# Side-chain replacements in a minibinder against triosephosphate isomerase

The target was a bacterial triosephosphate isomerase.

Target sequence: MARKPLMAGNWKMNKLPSEAADFFPEFLELSKWQKEQVDVVFAVPATHLDRLLDIGEESGISFAPQNVHWESAGAFTGEISIPMIQDLGLNYALVGHSERRQYFAETDETVANKVGTLLSAKMTPIICVGETQVERESDKTVEVITRQIKSFASKLTGGDFVVAYEPVWAIGTGLTASQEQAQDVHALIRRLLKEEIGEQADTVRILYGGSAKPANISGLLAQDDIDGALVGGASLKPADFAAMVQAAMK

Starting binder sequence: MEGLTKEELEIIYNAAKEGGKEAQEFYDKHITPEDKEMAELVQEIMILLTDIVFEAAREMRKQ

Backbone model:
Amino acid sequence: MARKPLMAGNWKMNKLPSEAADFFPEFLELSKWQKEQVDVVFAVPATHLDRLLDIGEESGISFAPQNVHWESAGAFTGEISIPMIQDLGLNYALVGHSERRQYFAETDETVANKVGTLLSAKMTPIICVGETQVERESDKTVEVITRQIKSFASKLTGGDFVVAYEPVWAIGTGLTASQEQAQDVHALIRRLLKEEIGEQADTVRILYGGSAKPANISGLLAQDDIDGALVGGASLKPADFAAMVQAAMK
Amino acid sequence: MEGLTKEELEIIYNAAKEGGKEAQEFYDKHITPEDKEMAELVQEIMILLTDIVFEAAREMRKQ
Repeated sequence: MARKPLMAGNWKMNKLPSEAADFFPEFLELSKWQKEQVDVVFAVPATHLDRLLDIGEESGISFAPQNVHWESAGAFTGEISIPMIQDLGLNYALVGHSERRQYFAETDETVANKVGTLLSAKMTPIICVGETQVERESDKTVEVITRQIKSFASKLTGGDFVVAYEPVWAIGTGLTASQEQAQDVHALIRRLLKEEIGEQADTVRILYGGSAKPANISGLLAQDDIDGALVGGASLKPADFAAMVQAAMK
Repeated sequence: MEGLTKEELEIIYNAAKEGGKEAQEFYDKHITPEDKEMAELVQEIMILLTDIVFEAAREMRKQ
């Protein structure tokens, strides 16, 4: 069975809440999006989630927090719990994004806690893995990806989840993976998943989270193990992201 | 890159990194989806510069 593409836009820390809804009429018009062909998710700042619910209901677009906490409640000032997200009727959440690993003390252990709790809640984590520039320059890519996948692998069996490969060296740097380089790591991730969850791995969507743009998205999606993208900067521009979603529908 | 000194490799490494960053800034500010030919060219330049960065880094580690 062919895997359904998933195009995820990660707005990161961009756009004001008052600007958020303005994106979608142009995006929908230009993409000609057919929701039975491609899943579309936007990971937006928590301040944006509630006001976008009507757009999600009307269009079929999924919205997601960029982070959640694994505790359901308590003395975790500033954090957002999974029950809070479920109360909004949302299903996806980003976990382990490279910027959180880099700047906000996200570890393999915290990622595993979040993944386990989201899957127990019947939500769909988008789980980010990827090697840094130093790690890639030191030929540690396989070692790092293996460590990261194995850190949450015991949580995965029977769950609905997505993996995103972020070559961290390609995020905001101007460095860009070729489609062959991206495919090599996506294939590794699928092999590692097969070792842990067997044939379920063939149904898991693995997204490319490097520098995906309109110019390269078709070549990336043509690869056997690239099932979509986790898109940063291009997801902030309706025309750019619409073109990328359109490419995924063919 | 065989035969280059570590200093020469560092120059190539840094030039390619800065070139990639500049190419991305150009793409982000000036290229729309309608500019397919230019978009593909700039993307190919960024891929080439990436290969140079990692090849130079690999060669420096051998020394």

All structures and binding effects described here were computed, not measured.

## Helix 2 and the loop before it

The first variant changed binder isoleucine 47 to aspartate and phenylalanine 54 to methionine. Ile47 had rested against target Thr176 and Ser178, and Phe54 against target Arg136, Glu137 and Trp169. The pair ranked worse than the starting design and was dropped. No reliable binding geometry emerged; burying a charge or losing the aromatic ring could have been responsible.

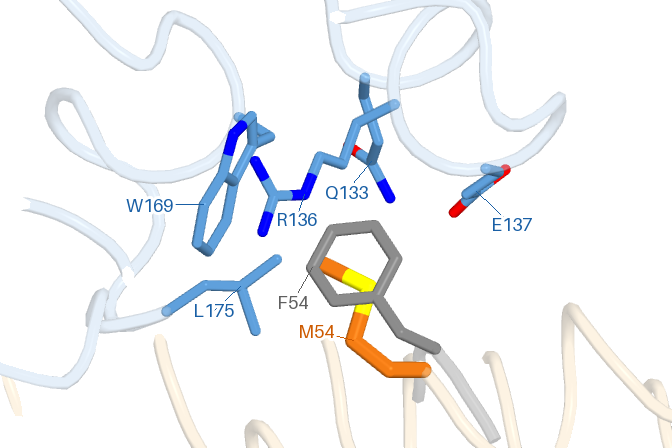
Phenylalanine 54 to methionine near target Arg136, Glu137 and Trp169, with the old side chain gray, the new one orange and target residues blue. Here and below, any dashes link polar atoms that lie close in one sampled model; only those that persist from model to model count as bonds in the text.

Next came alanine 39 to glycine, at a helix 2 position that only grazed target Ala215. The predicted effect was strongly positive, and this became the best design so far. Gly39 remained peripheral, but binder Tyr27 gained a hydrogen bond to the backbone of target Ala215, binder Gln43 gained one to target Asn216, and binder Pro33 met target Pro214. Removing the methyl group may have let these neighbors settle closer.

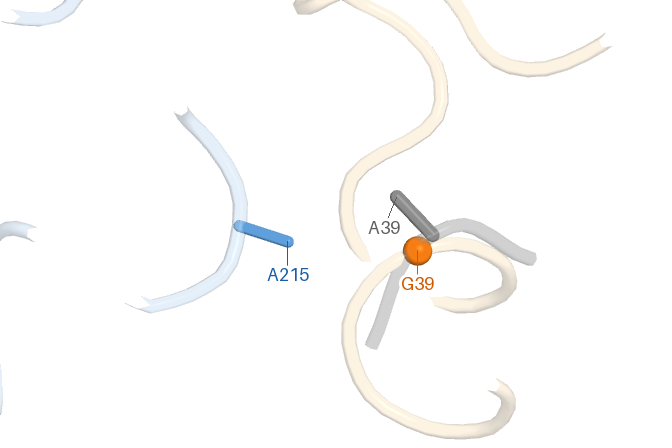
Alanine 39 to glycine beside target Ala215.

In the binder's loop, proline 33 to lysine replaced a ring that lay against target Pro214, Asp240 and Ala243. This was predicted to weaken binding and was not kept. Lysine merely brushed target Ala239 and Ala243, and binder Asp28 lost its backbone hydrogen bond to target Lys237. Proline's rigidity probably held the loop in a useful shape.

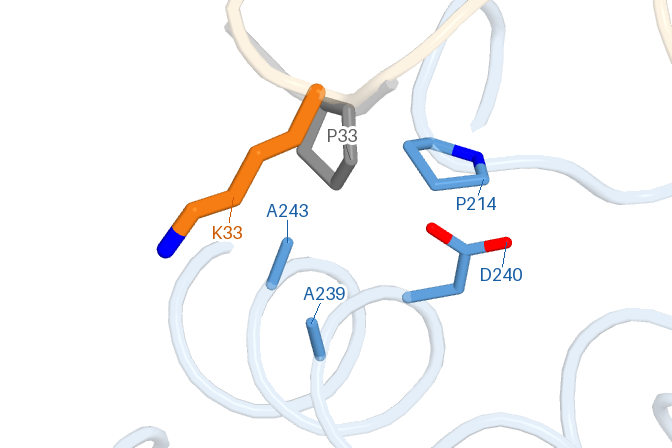
Proline 33 to lysine near target Pro214, Ala239, Asp240 and Ala243.

Glycine 20 to tyrosine, in helix 1, was combined with proline 33 to tyrosine. Gly20 had skimmed target Thr173 and Gly174, while Pro33 touched target Pro214, Asp240 and Ala243. The variant ranked far worse and was discarded. It could not be placed with confidence. Crowding at position 20 and a loosened binder loop were both plausible causes.

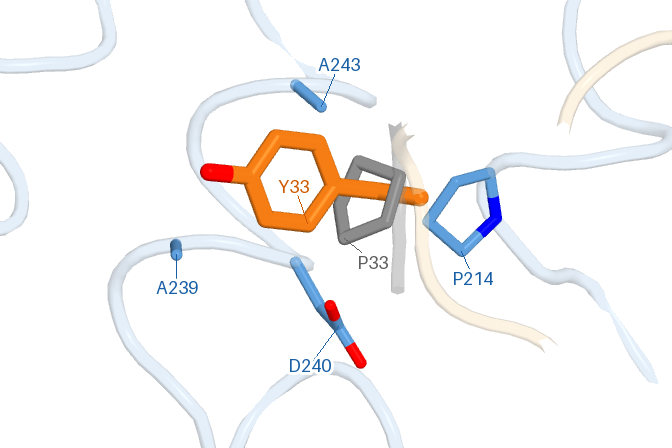
Proline 33 to tyrosine near target Pro214, Asp240 and Ala243.

Toward the end of helix 2, phenylalanine 54 to glutamine accompanied alanine 57 to glutamate. Both original residues had contacted target Glu137, with Phe54 also covering target Arg136 and Trp169. A large destabilization of the complex was predicted, so neither replacement was retained. The binding mode was uncertain, but glutamine presumably gave up aromatic packing, and the new carboxylate may have repelled target Glu137.

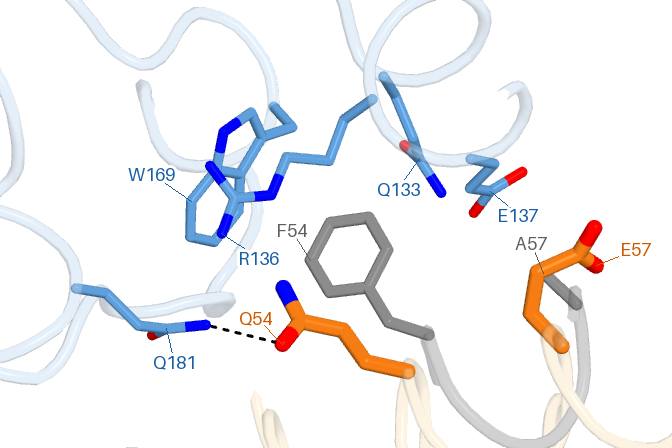
Phenylalanine 54 to glutamine and alanine 57 to glutamate near target Arg136, Glu137 and Trp169.

## The contact faces of both helices

Another variant changed glutamine 24 to leucine and isoleucine 47 to phenylalanine. Binder Gln24 had hydrogen-bonded to the backbone of target Gly174, and Ile47 had leaned on target Thr176 and Ser178. The predicted effect was negative, leaving the best design so far unchanged. Leu24 touched target Gly172 and Gly174, Phe47 added target Ala177, and binder Lys21 formed a backbone hydrogen bond with target Thr173. However, the bond to Gly174 vanished, as did those from binder Gln43 and Asp51 to target Asn216 and Gln181, respectively. The added packing apparently did not repay these polar losses.

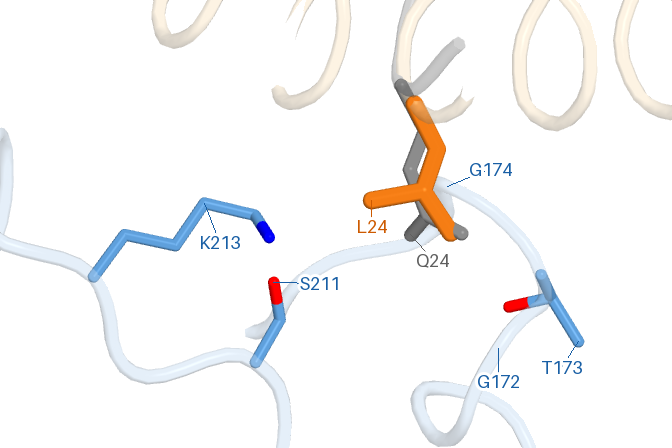
Glutamine 24 to leucine near target Gly172, Thr173 and Gly174.

Tyrosine 13 to arginine was paired with phenylalanine 54 to histidine. Tyr13, in helix 1, had hydrogen-bonded to target Gln133 and Glu137, adjoining the patch that Phe54 covered. This variant ranked far worse and was set aside. With no dependable model of the complex, the cause stayed open, although both replacements made the binder more polar where its rings had packed against the target.

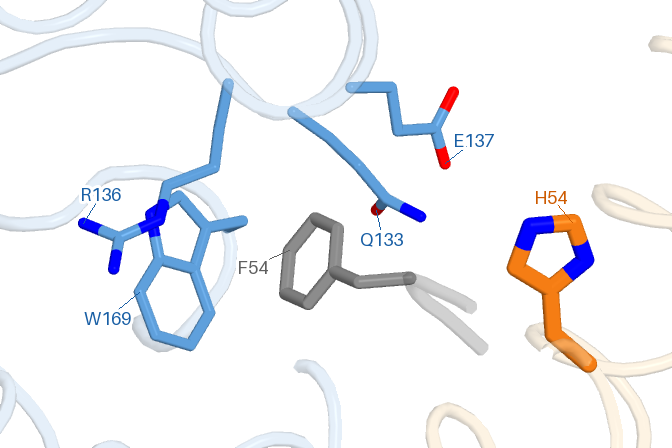
Phenylalanine 54 to histidine, overlaid on the earlier design's pose, near target Arg136, Glu137 and Trp169.

Helix 2 then received glutamine 43 to aspartate and methionine 46 to glutamine. Gln43 had hydrogen-bonded to target Asn216, while Met46 lay on target Gly174 and Thr176. Together the replacements were predicted to strengthen binding, and both were carried forward. Asp43 kept the bond to Asn216 and formed a salt bridge with target Lys213. Gln46 hydrogen-bonded to that lysine and to the Gly174 backbone. Meanwhile, binder Gln24 lost its bond to Gly174, and binder Asp28 its salt bridge with Lys213. The new partners may have been better positioned, though neither could be credited alone.

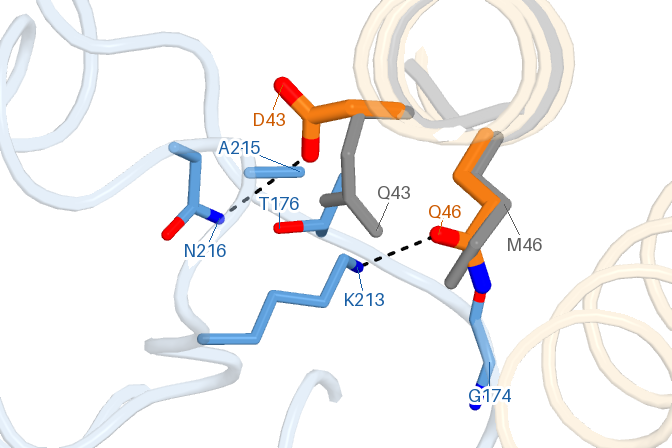
Glutamine 43 to aspartate and methionine 46 to glutamine near target Gly174, Lys213 and Asn216.

The next variant combined tyrosine 13 to glutamate with glutamate 40 to arginine. Tyr13 had engaged target Gln133 and Glu137, whereas Glu40, in helix 2, scarcely reached target Ala215. Predicted binding weakened sharply, and the pair was rejected. No trustworthy placement was obtained. Putting a carboxylate beside target Glu137 seemed the likelier fault, but Arg40 could have contributed.

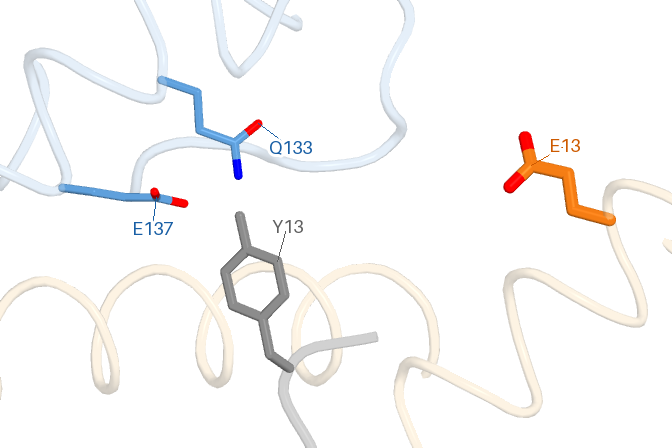
Tyrosine 13 to glutamate, overlaid on the earlier design's pose, beside target Gln133 and Glu137.

## The binder's loop and its flanks

Glycine 20 to tyrosine returned, now with proline 33 to methionine. The glycine had sat close to target Thr173 and Gly174, and the proline against target Pro214, Asp240 and Ala243. The predicted effect was strongly negative, so both original residues stayed. The complex could not be modelled confidently. As before, a bulky ring at position 20 may have compounded the loss of proline.

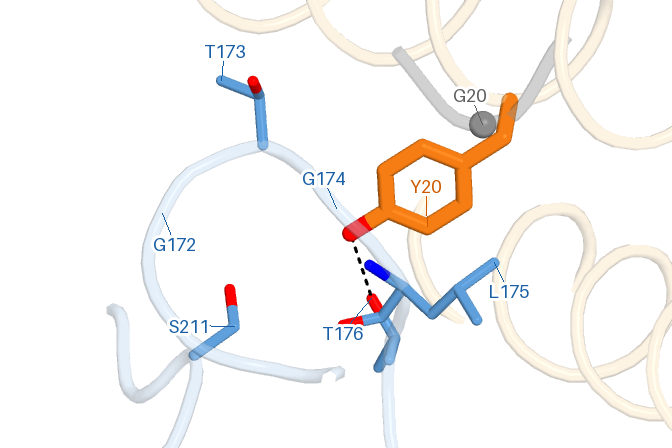
Glycine 20 to tyrosine near target Thr173, Gly174 and Leu175.

Proline 33 to arginine, made alone, altered the same contact with target Pro214, Asp240 and Ala243. It ranked worse and was not adopted. Arginine packed only against target Ala239. Binder Tyr27 and Asp28 lost their hydrogen bonds to target Ala215 and Lys237, and binder Asp43 lost its salt bridge. These scattered losses suggested that proline helped position both helices.

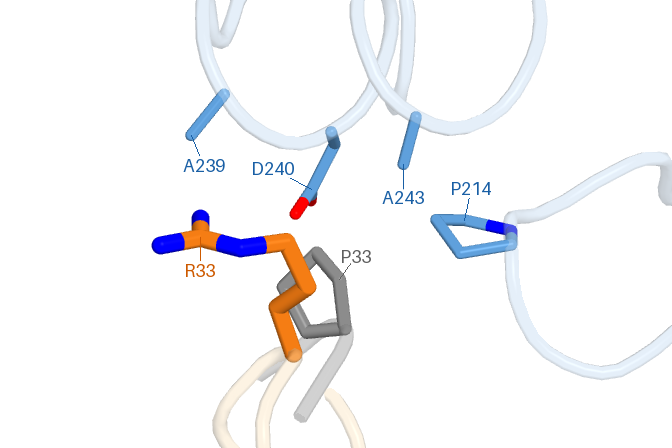
Proline 33 to arginine near target Pro214, Ala239 and Asp240.

Proline 33 to phenylalanine was then joined by glycine 39 to phenylalanine. Pro33 had its usual three partners, and Gly39 made only marginal contact with target Ala215. The combination was predicted to destabilize the complex greatly and was abandoned. Phe33 touched target Ala243, the backbones of binder Thr32 and Phe33 hydrogen-bonded to target Asp240, and binder Glu40 met Ala215. Yet Phe39 added little, and binder Tyr27 lost its hold on Ala215. Bulk at position 39 may have undone the close fit that glycine allowed, although the loop changed too.

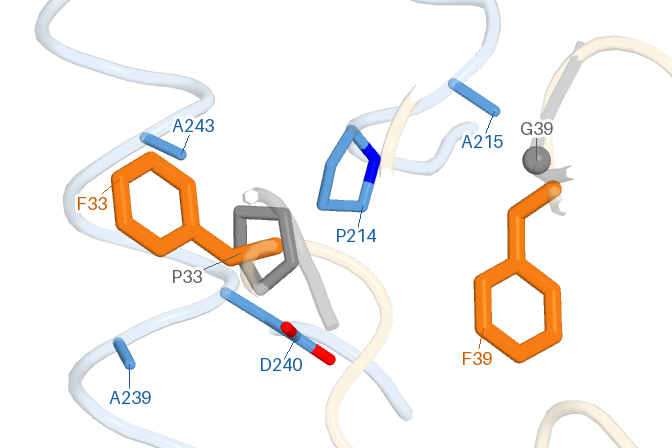
Proline 33 to phenylalanine and glycine 39 to phenylalanine near target Ala215, Asp240 and Ala243.

## Around the target loop from Thr173 to Thr176

Tyrosine 27 to glutamate, in helix 1, was tested with threonine 50 to valine, in helix 2. Tyr27 had packed against target Lys213 and Ala215, and Thr50 against target Trp169, Leu175 and Thr176. They had also hydrogen-bonded to the backbones of Ala215 and Thr176, respectively. The variant ranked far worse and went no further. Its geometry was unresolved, but valine lacks threonine's hydroxyl and glutamate lacks tyrosine's ring, so either loss could have mattered.

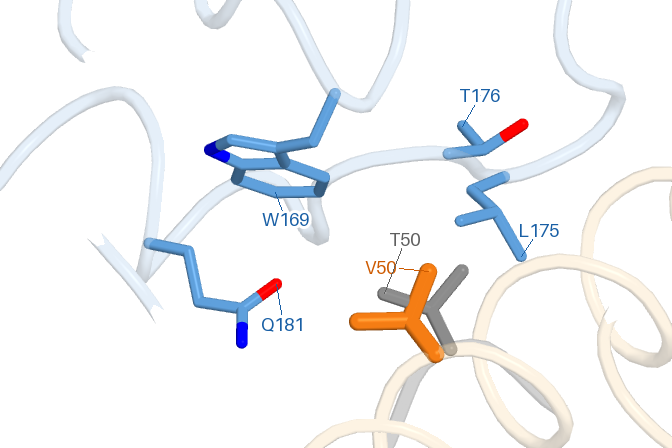
Threonine 50 to valine near target Trp169, Leu175 and Thr176.

In helix 1, lysine 17 to glutamine came with glycine 20 to alanine. Lys17 had lightly touched target Gln133, Thr173 and Leu175, and Gly20 had grazed target Thr173 and Gly174. The pair was predicted to stabilize the complex and entered the best design so far. Gln17 hydrogen-bonded to Gln133, Ala20 nestled against Gly174 and Leu175, and binder Lys21 made a backbone-to-backbone hydrogen bond with Thr173, although binder Val53 lost contact with Leu175. A methyl group plausibly filled a space too small for tyrosine, but its contribution was not separated from that of Gln17.

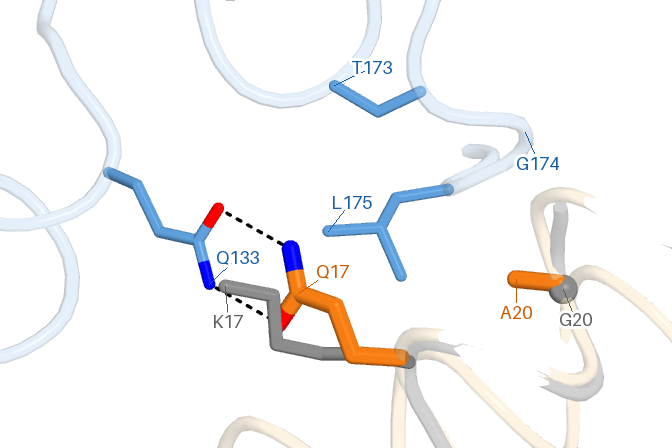
Glycine 20 to alanine and lysine 17 to glutamine near target Gln133, Gly174 and Leu175.

Glutamine 46 to methionine was combined with threonine 50 to glutamate. Gln46 had hydrogen-bonded to target Gly174 and Lys213, and Thr50 to the backbone of target Thr176. This variant ranked worse and was not kept. Glu50 preserved threonine's packing and gained a salt bridge with target Arg136 and a hydrogen bond to target Gln181. Binder Gln24 bonded to target Ser211, and binder Val53 regained target Leu175. However, Met46 only packed against Gly174, the original hydrogen bonds at both positions disappeared, and binder Asp51 lost its bond to Gln181. Those losses, perhaps with the cost of partly burying a charge, seemed to outweigh the gains.

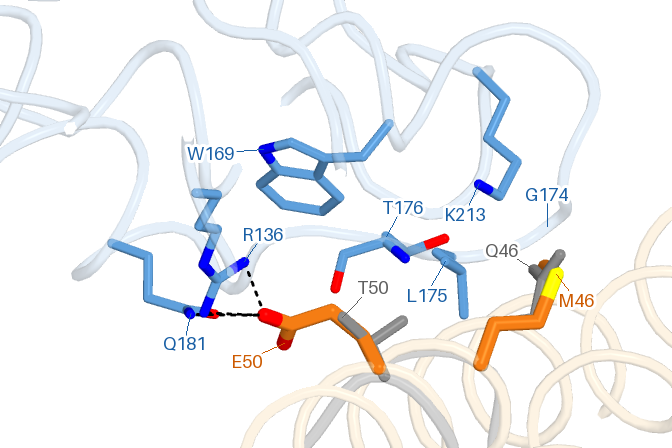
Threonine 50 to glutamate and glutamine 46 to methionine near target Arg136, Gly174, Thr176 and Gln181.

## The whole interface

The best design overall carried Gln17, Ala20, Gly39, Asp43 and Gln46, and ranked far better than the starting design.

Final binder sequence: MEGLTKEELEIIYNAAQEGAKEAQEFYDKHITPEDKEMGELVDEIQILLTDIVFEAAREMRKQ

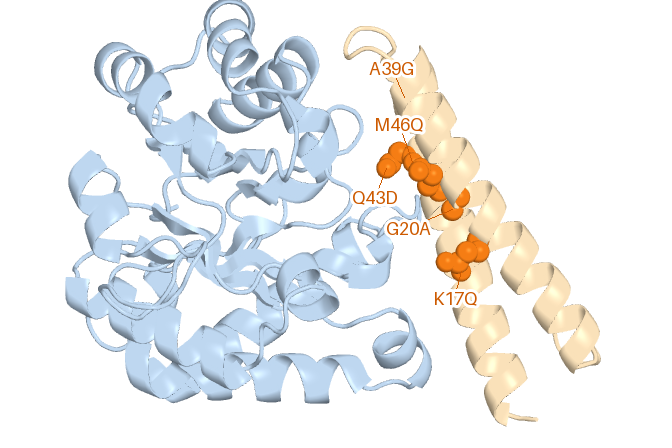
The final complex, with the target pale blue, the binder pale orange and side chains that differ from the start as orange spheres.

The predictions favored a binder with aromatic Tyr13 and Phe54 around target Glu137, Tyr27 against target Lys213 and Ala215, and a rigid Pro33 between the helices. At target Thr176, they favored the branched, nonpolar Ile47 and the small, hydrogen-bonding Thr50. Polar side chains fared well where they had partners: Asp43 and Gln46 at target Lys213, and Gln17 at target Gln133. Close approaches suited small residues, with alanine at binder position 20 and glycine at 39.

The predictions disfavored bulky rings at those two positions, loss of the loop proline, and acidic residues at binder positions 13, 27, 47, 50 and 57. Only the preferences for Pro33 and Gly39 rested on single replacements; the others were inferred from pairs.